# Reshaping a minibinder against a Roseobacter MarR-family regulator

The binder covers a surface where a helix of the target runs through a short loop into neighbouring strands, mixing hydrophobic side chains with polar and charged ones. The target is a putative MarR-family transcriptional regulator from Roseobacter, and the binder is a 90-residue miniprotein that meets it with its second and third helices. Every structure and outcome here is a model's prediction, and none comes from an experiment.

Target sequence: MDDATGSDQPQDRRLRAERYHLQSQVGFQLRVASQIAIEQFSQVYADDAETAKITTSQFAVLAVLWEASDLSQKELARRTSMDMPTLNGLLKRLLSKGLVTIATSRADKRYRVINLTDTGRALAERLRARGHLVTERVLQPLSDKEQTELGQLLTRLIQGHRG

Starting binder: DDDEILTADEIEAELEKLVKEFLKSKNENFDPEEDSDVVNFLVNQMLEIIRKSSSGGITKRELREIFSENQPKLQQQLALYYDFFNGDDD

A model of the two together, with the target as the first chain:
Amino acid sequence: MDDATGSDQPQDRRLRAERYHLQSQVGFQLRVASQIAIEQFSQVYADDAETAKITTSQFAVLAVLWEASDLSQKELARRTSMDMPTLNGLLKRLLSKGLVTIATSRADKRYRVINLTDTGRALAERLRARGHLVTERVLQPLSDKEQTELGQLLTRLIQGHRG
Amino acid sequence: DDDEILTADEIEAELEKLVKEFLKSKNENFDPEEDSDVVNFLVNQMLEIIRKSSSGGITKRELREIFSENQPKLQQQLALYYDFFNGDDD
């Protein structure tokens, strides 16, 4: 009844094949690449006490709000590719940090909008000024041609599912 | 002494205390641990008001006066906060 303990048992070969196969799946590779991007983001912003406390998800929200004013929750969720429960949790944190504010739309008083505070805008600008360094670090192992090709392929992949 | 200039940390601590008392007065079920996000939201509203009103520092007496004068605004902001998160989607 017992368990085989040799180095080359049929069970072990299946486990190696499954493990090997998993690591070549693009979904797994994308998860690992995403973690690398998060790590490079953290390294780039670690030397400033204010930027060091901002996550990649919080940066995405701040960046969208830097580019566009008077967005609703729904429009912000769409632009950041977040579901509403995730976005609302982030927004409560950003409100709690004094980085964003909510108001009634000037055009329609039944409509609620969110914008950066002065503090949030200043922080978004500091984050934005160094954002290219994150991209450069993430892509550094690739040649210039490979970096361009990767960007094009990722764009096509994303657009094919969001259309 | 209520007439000494507060440090930044002392300002935040006093505002947190005042905001918690305000929220407790508005909702007997207020829980400081569960409602910490709204506490911080209102504290930040007050910090912005104080930053615009005071260029040289603030005493505890002055802080309390500004807080009292701005309670109606805090009530409006509290209502907006809850309305925002209870708003409809689609």
């Amino acid at each position: 009844m017992d368990d085989a303990t040799g180095s080359d048992q049929p069970q072990d070969r299946r486990l190696r094949a499954e493990r090997y196969h998993l690591q070549s799946q693009v979904g797994f590779q994308l998860r690992v690449a995403s973690q690398i991007a998060i790590e490079q983001f953290s390294q780039v912003y670690a030397d400033d006490a204010e930027t060091a406390k901002i996550t990649t998800s919080q940066f995405a929200v701040l960046a969208v709000l830097w580019e566009a004013s008077d967005l609703s929750q729904k429009e912000l969720a769409r632009r950041t590719s977040m579901d509403m429960p995730t976005l609302n949790g982030l927004l409560k944190r950003l409100l709690s940090k004094g980085l964003v504010t909510i108001a009634t739309s000037r055009a329609d008083k039944r409509y609620r909008v969110i914008n950066l505070t002065d503090t949030g805008r200043a922080l978004a600008e500091r984050l934005r000024a160094r954002g290219h360094l994150v991209t450069e670090r993430v892509l550094q192992p690739l040649s210039d041609k490979e970096q361009t090709e990767l960007g094009q392929l990722l764009t096509r992949l994303i657009q094919g599912h969001r259309g | 002494d209520d007439d000494e200039i507060l440090t930044a940390d002392e300002i935040e601590a006093e505002l947190e205390k005042l905001v918690k008392e305000f929220l407790k007065s508005k909702n007997e079920n207020f829980d400081p641990e569960e409602d910490s996000d709204v506490v911080n939201f209102l504290v930040n509203q007050m910090l912005e008001i104080i930053r615009k009103s005071s260029s040289g520092g603030i005493t505890k007496r002055e802080l309390r006066e500004i807080f009292s004068e701005n309670q109606p605004k805090l009530q409006q902001q509290l209502a907006l906060y809850y309305d925002f998160f209870n708003g409809d989607d689609d």

Each round mutates the baseline, the best design so far, and is compared with it. Mutations always refer to the binder.

## Round 1: N40Q+F85M+D90N

With N40Q+F85M+D90N, predicted binding is weaker. In helix 2, N40 hydrogen-bonds to target S96, which Q40 only grazes. In helix 3, F85 rests against target N88, L91, K92 and L95, while M85 keeps only K92. The terminal N90 gains contact with target Y111 and R112, including a backbone hydrogen bond to the latter. This round alone cannot separate the effects, and the starting design remains the baseline.

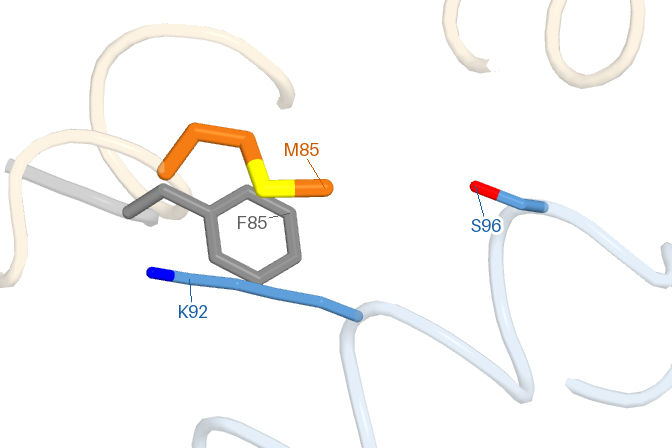
F85M near target K92 and S96, with the old binder laid onto the new pose; the old side chain is gray, the new one orange and target residues blue. Each close-up shows one of several predicted models, with close polar atoms joined by dashes; only those that persist from model to model count as bonds in the text.

## Round 2: N40Q

N40Q alone leaves predicted binding about the same. The longer amide still lies against target S96 but loses the hydrogen bond, suggesting that this bond matters little. N40 stays.

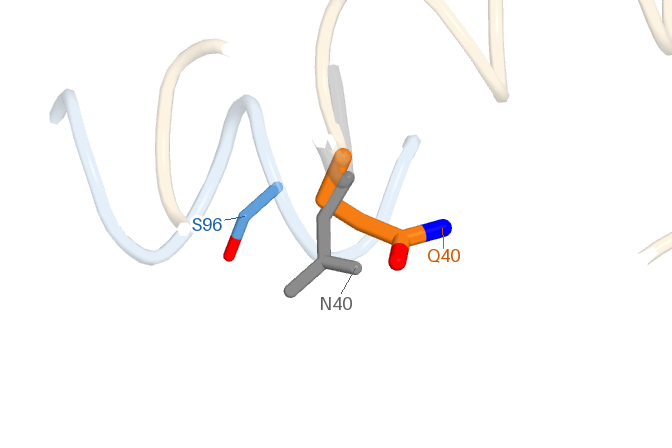
N40Q beside target S96.

## Round 3: F85M

F85M alone makes the design less likely to bind, by the model. Methionine again keeps target K92 and gives up N88, L91 and L95. A broad, rigid ring probably covers this face of the target helix better than a flexible chain. The mutation, which could account for the loss in round 1, is dropped.

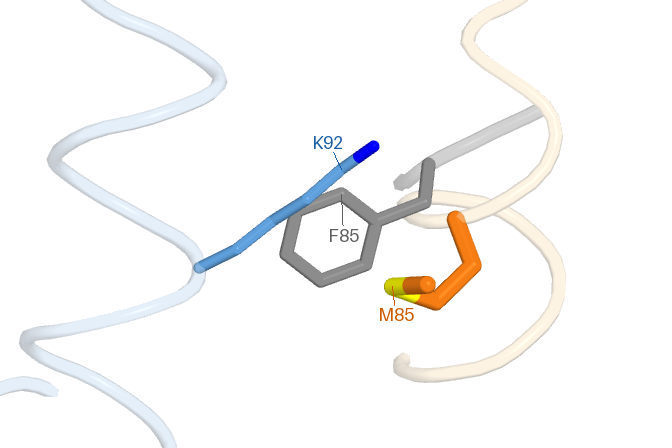
F85M beside target K92, with the old binder laid onto the new pose.

## Round 4: Y81K

Predicted binding is far weaker with Y81K. Y81, in helix 3, leans on target L95, whereas the model cannot place the lysine variant reliably, so its contacts are unknown. Replacing a ring with a positive charge near a leucine is plausibly costly. Y81 is retained.

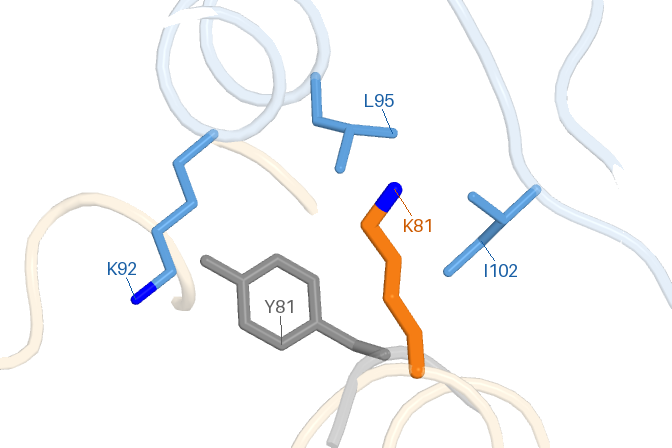
Y81K near target K92, L95 and I102, with the variant laid onto the earlier design's pose.

## Round 5: F41Y

F41Y gives stronger predicted binding. This helix 2 ring keeps its contact with target L95, and the tyrosine adds hydrogen bonds to target T101 and the backbone of I102. The hydroxyl appears to reach polar groups on the strand at no cost to hydrophobic packing. Y41 enters the baseline.

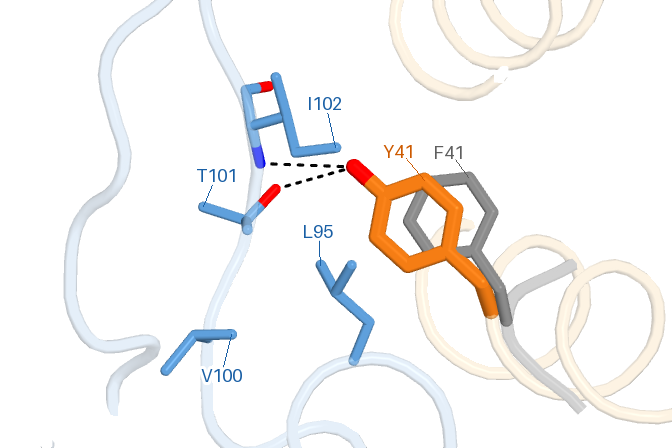
F41Y among target L95, V100, T101 and I102.

## Round 6: Y81F

Y81F weakens predicted binding. Both rings touch target L95, so the contacts do not explain the difference. Together with round 4, this suggests a preference for tyrosine itself, and Y81 stays.

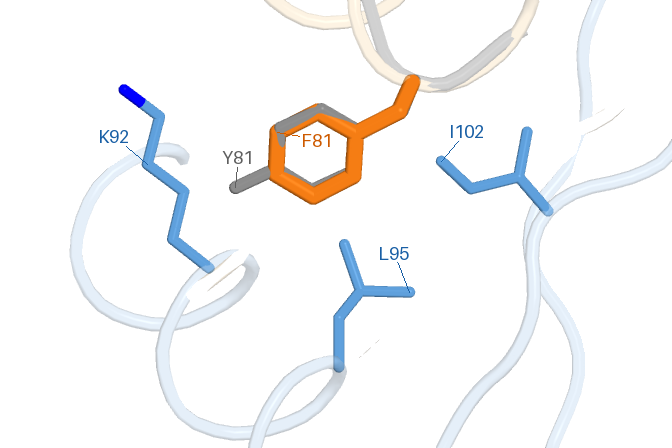
Y81F near target K92, L95 and I102.

## Round 7: D37Q+Y81W+F85Q

The model finds D37Q+Y81W+F85Q much less likely to bind. Q37, in helix 2, settles against target S96, and W81 reaches target K92 as well as L95. Q85, however, only brushes K92, and the binder's N40 and Y41 lose their hydrogen bonds to the target. Losing the F85 ring is a plausible cause, though the bulkier tryptophan may contribute. None of these mutations is kept.

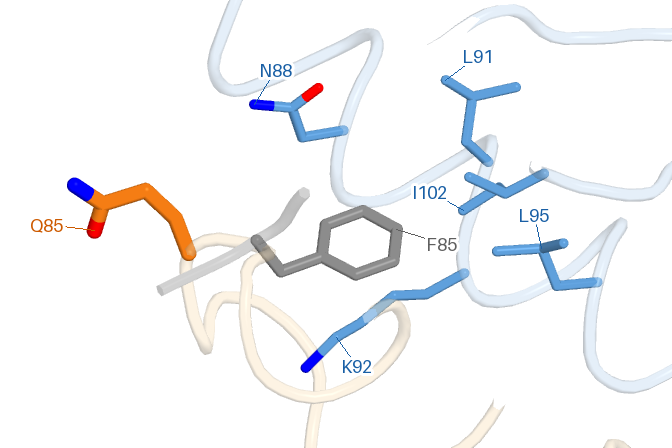
F85Q near target N88, L91, K92, L95 and I102.

## Round 8: Y41M+L80N+F85Q

Y41M+L80N+F85Q is far weaker in predicted binding. M41 holds target L95 but lacks the tyrosine's hydrogen bonds. In helix 3, L80 lies across target I102, A103 and R112; N80 gives up A103 and hydrogen-bonds to R112 and the I102 backbone. Q85 again scarcely meets K92. The new polar contacts apparently cannot offset the combined losses, and the baseline stands.

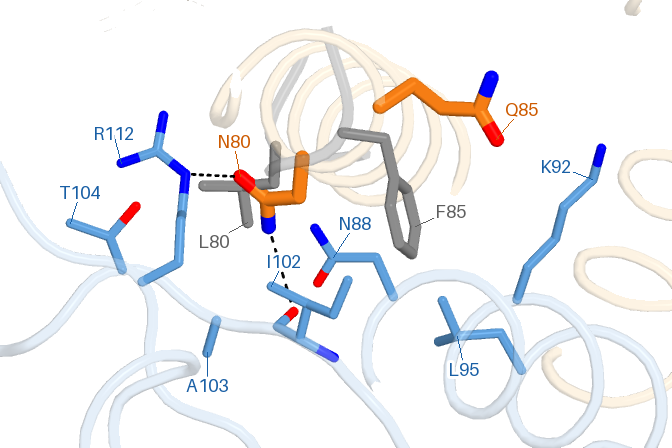
L80N and F85Q near target N88, K92, L95, I102, A103 and R112.

## Round 9: N44H

N44H makes binding more likely, by the model. In helix 2, N44 hydrogen-bonds to the backbone of target S96 and touches G98. H44 keeps both and adds contact with target K97. Its polar ring probably covers more of the end of the target helix while still offering a hydrogen bond. H44 joins Y41 in the baseline.

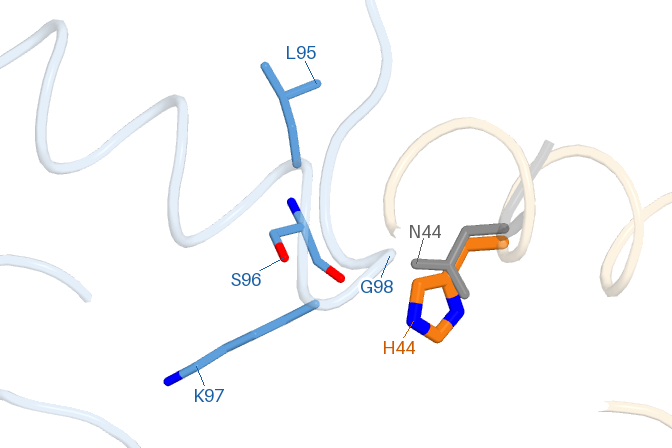
N44H beside target L95, S96, K97 and G98.

## Round 10: D83E

D83E leaves predicted binding essentially unchanged. Either acid at this helix 3 position forms a salt bridge with target R112, so the extra length seems unimportant. D83 stays.

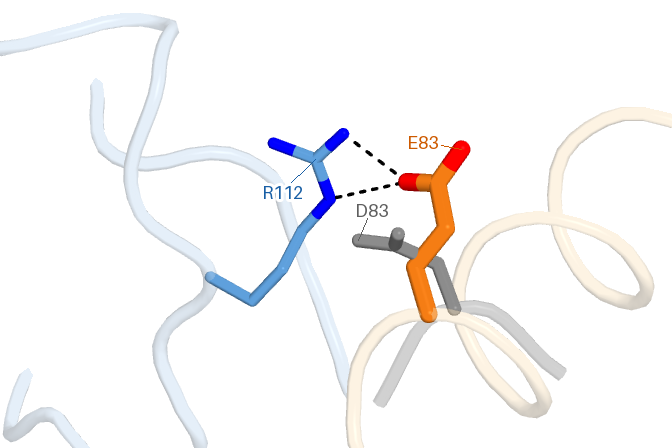
D83E beside target R112.

## Round 11: D37Q

With D37Q alone, the model finds binding about as likely as before. D37 skims target K92 and S96, and Q37 sits more closely against both, to no evident benefit. It is not kept, but the result points toward the other mutations as the source of the loss in round 7.

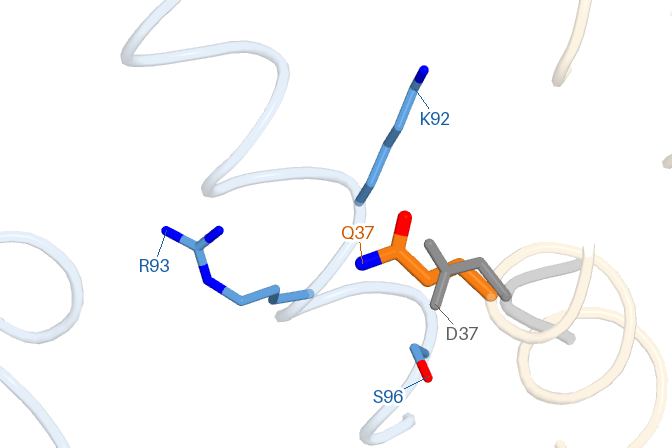
D37Q near target K92, R93 and S96.

## Round 12: Q76E

Q76E makes no real difference to predicted binding. Neither side chain at this helix 3 position has a lasting contact with the target, so the added charge probably has nothing to pair with. Q76 remains.

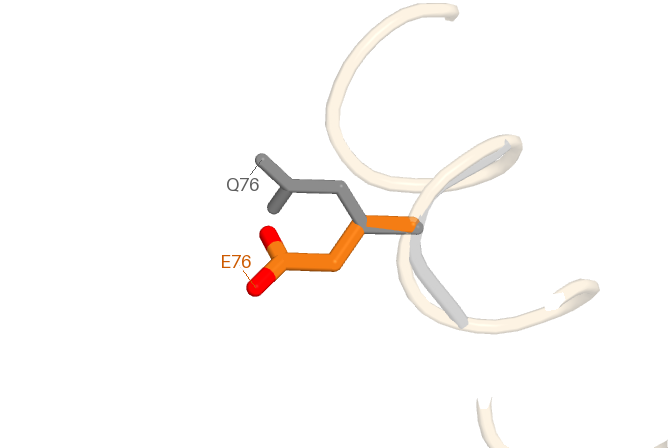
Q76E, with no target residue close enough to be drawn.

## Round 13: L78M+F84M+D89A

Predicted binding is stronger with L78M+F84M+D89A. Position 78 in helix 3 and position 89 in the tail make no persistent target contact before or after. M84, in helix 3, keeps the backbone hydrogen bond to target Q73 and the packing against Q73, I102 and R112, while trading L91 for I114. A flexible chain may fit better among these strand residues, but indirect effects of the other mutations cannot be excluded. All three enter the baseline.

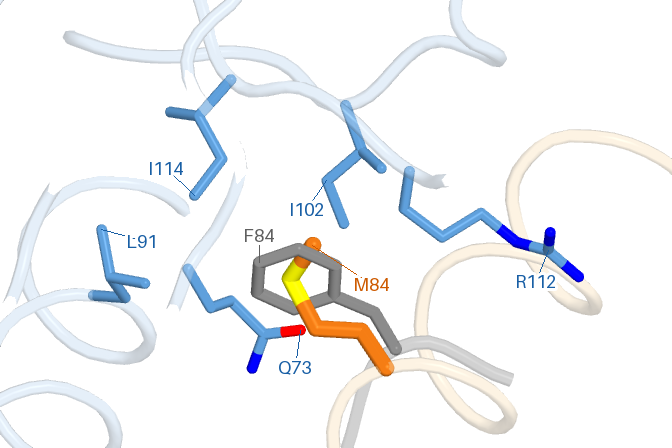
F84M among target Q73, L91, I102, R112 and I114.

## Round 14: R51P+L80M+D88H

R51P+L80M+D88H holds predicted binding roughly level. P51, in helix 2, loses the arginine's salt bridge with target D118. M80 covers target I102, A103 and R112 just as leucine does, and H88 in the binder's tail newly touches target N88. The salt bridge may be dispensable, or gains and losses may cancel. The baseline is unchanged.

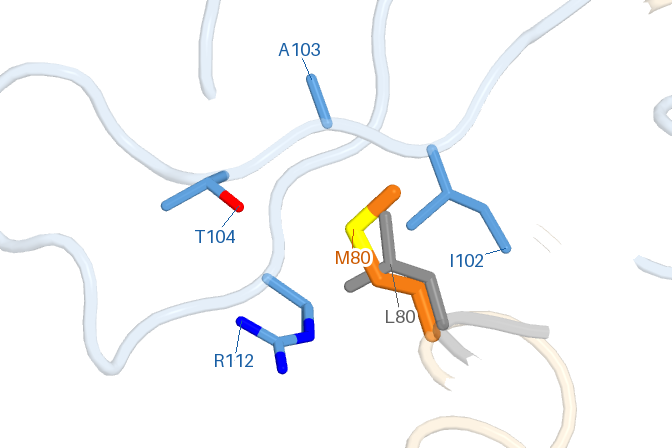
L80M near target I102, A103, T104 and R112.

## Round 15: D83E

On the updated baseline, D83E again has little effect on predicted binding. E83 keeps the salt bridge and now also nestles against target R112, without an apparent gain. D83 is retained.

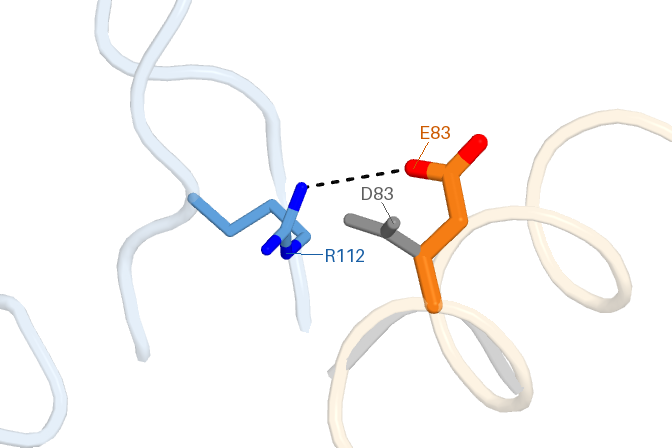
D83E next to target R112.

## Round 16: Y41L+H44L+F85L

Y41L+H44L+F85L leaves the design far less likely to bind, by the model. The binder shifts on the target, with L41 keeping only target L95, L44 only K97 and L85 only K92. The hydrogen bonds from positions 41 and 44 disappear. Hydrophobicity alone seems a poor substitute for these rings, although no single mutation can be blamed. All are discarded.

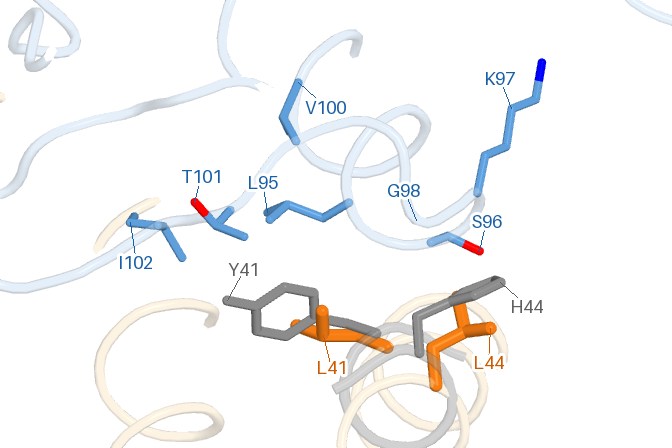
Y41L and H44L near target L95, S96, K97, G98, T101 and I102.

## The final design

The best design is the baseline from round 13, carrying F41Y+N44H+L78M+F84M+D89A. Its predicted binding is far stronger than that of the start, and the model is confident in its interface.

Final binder: DDDEILTADEIEAELEKLVKEFLKSKNENFDPEEDSDVVNYLVHQMLEIIRKSSSGGITKRELREIFSENQPKLQQQMALYYDMFNGDAD

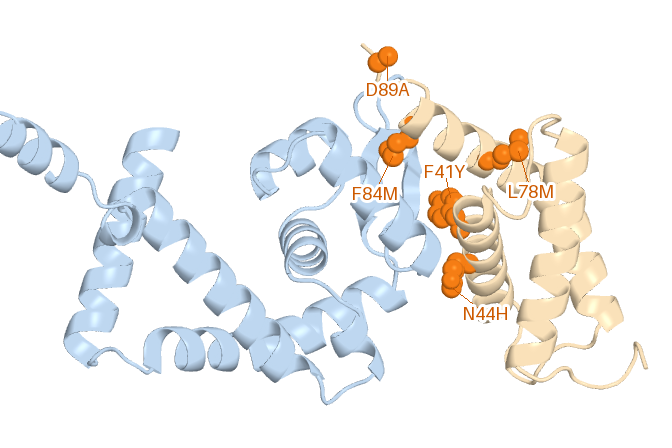
The whole final complex, with the target pale blue, the binder pale orange and side chains that differ from the start as orange spheres.

## What this target wants from a binder

The predictions favor aromatic rings around target L95. Binder position 85 suits phenylalanine, spanning target N88, L91, K92 and L95. Position 81 prefers tyrosine to phenylalanine or lysine. Position 41 favors tyrosine for a ring that can also hydrogen-bond to target T101 and the I102 backbone, while position 44 favors histidine, which binds the S96 backbone and covers K97 and G98.

Along the target's strands, the favored design has hydrophobic side chains at binder positions 80 and 84, though the support for M80 and M84 comes only from combined mutations. Either acid at 83 pairs with target R112. Positions 37, 40 and 76 tolerate the polar swaps tried.

The predictions argue against a positive charge at 81 and against giving up the ring at 85, since every design with methionine, glutamine or leucine there fares worse. Designs that replace Y41 or H44 with aliphatic side chains also fare poorly, though always alongside other mutations.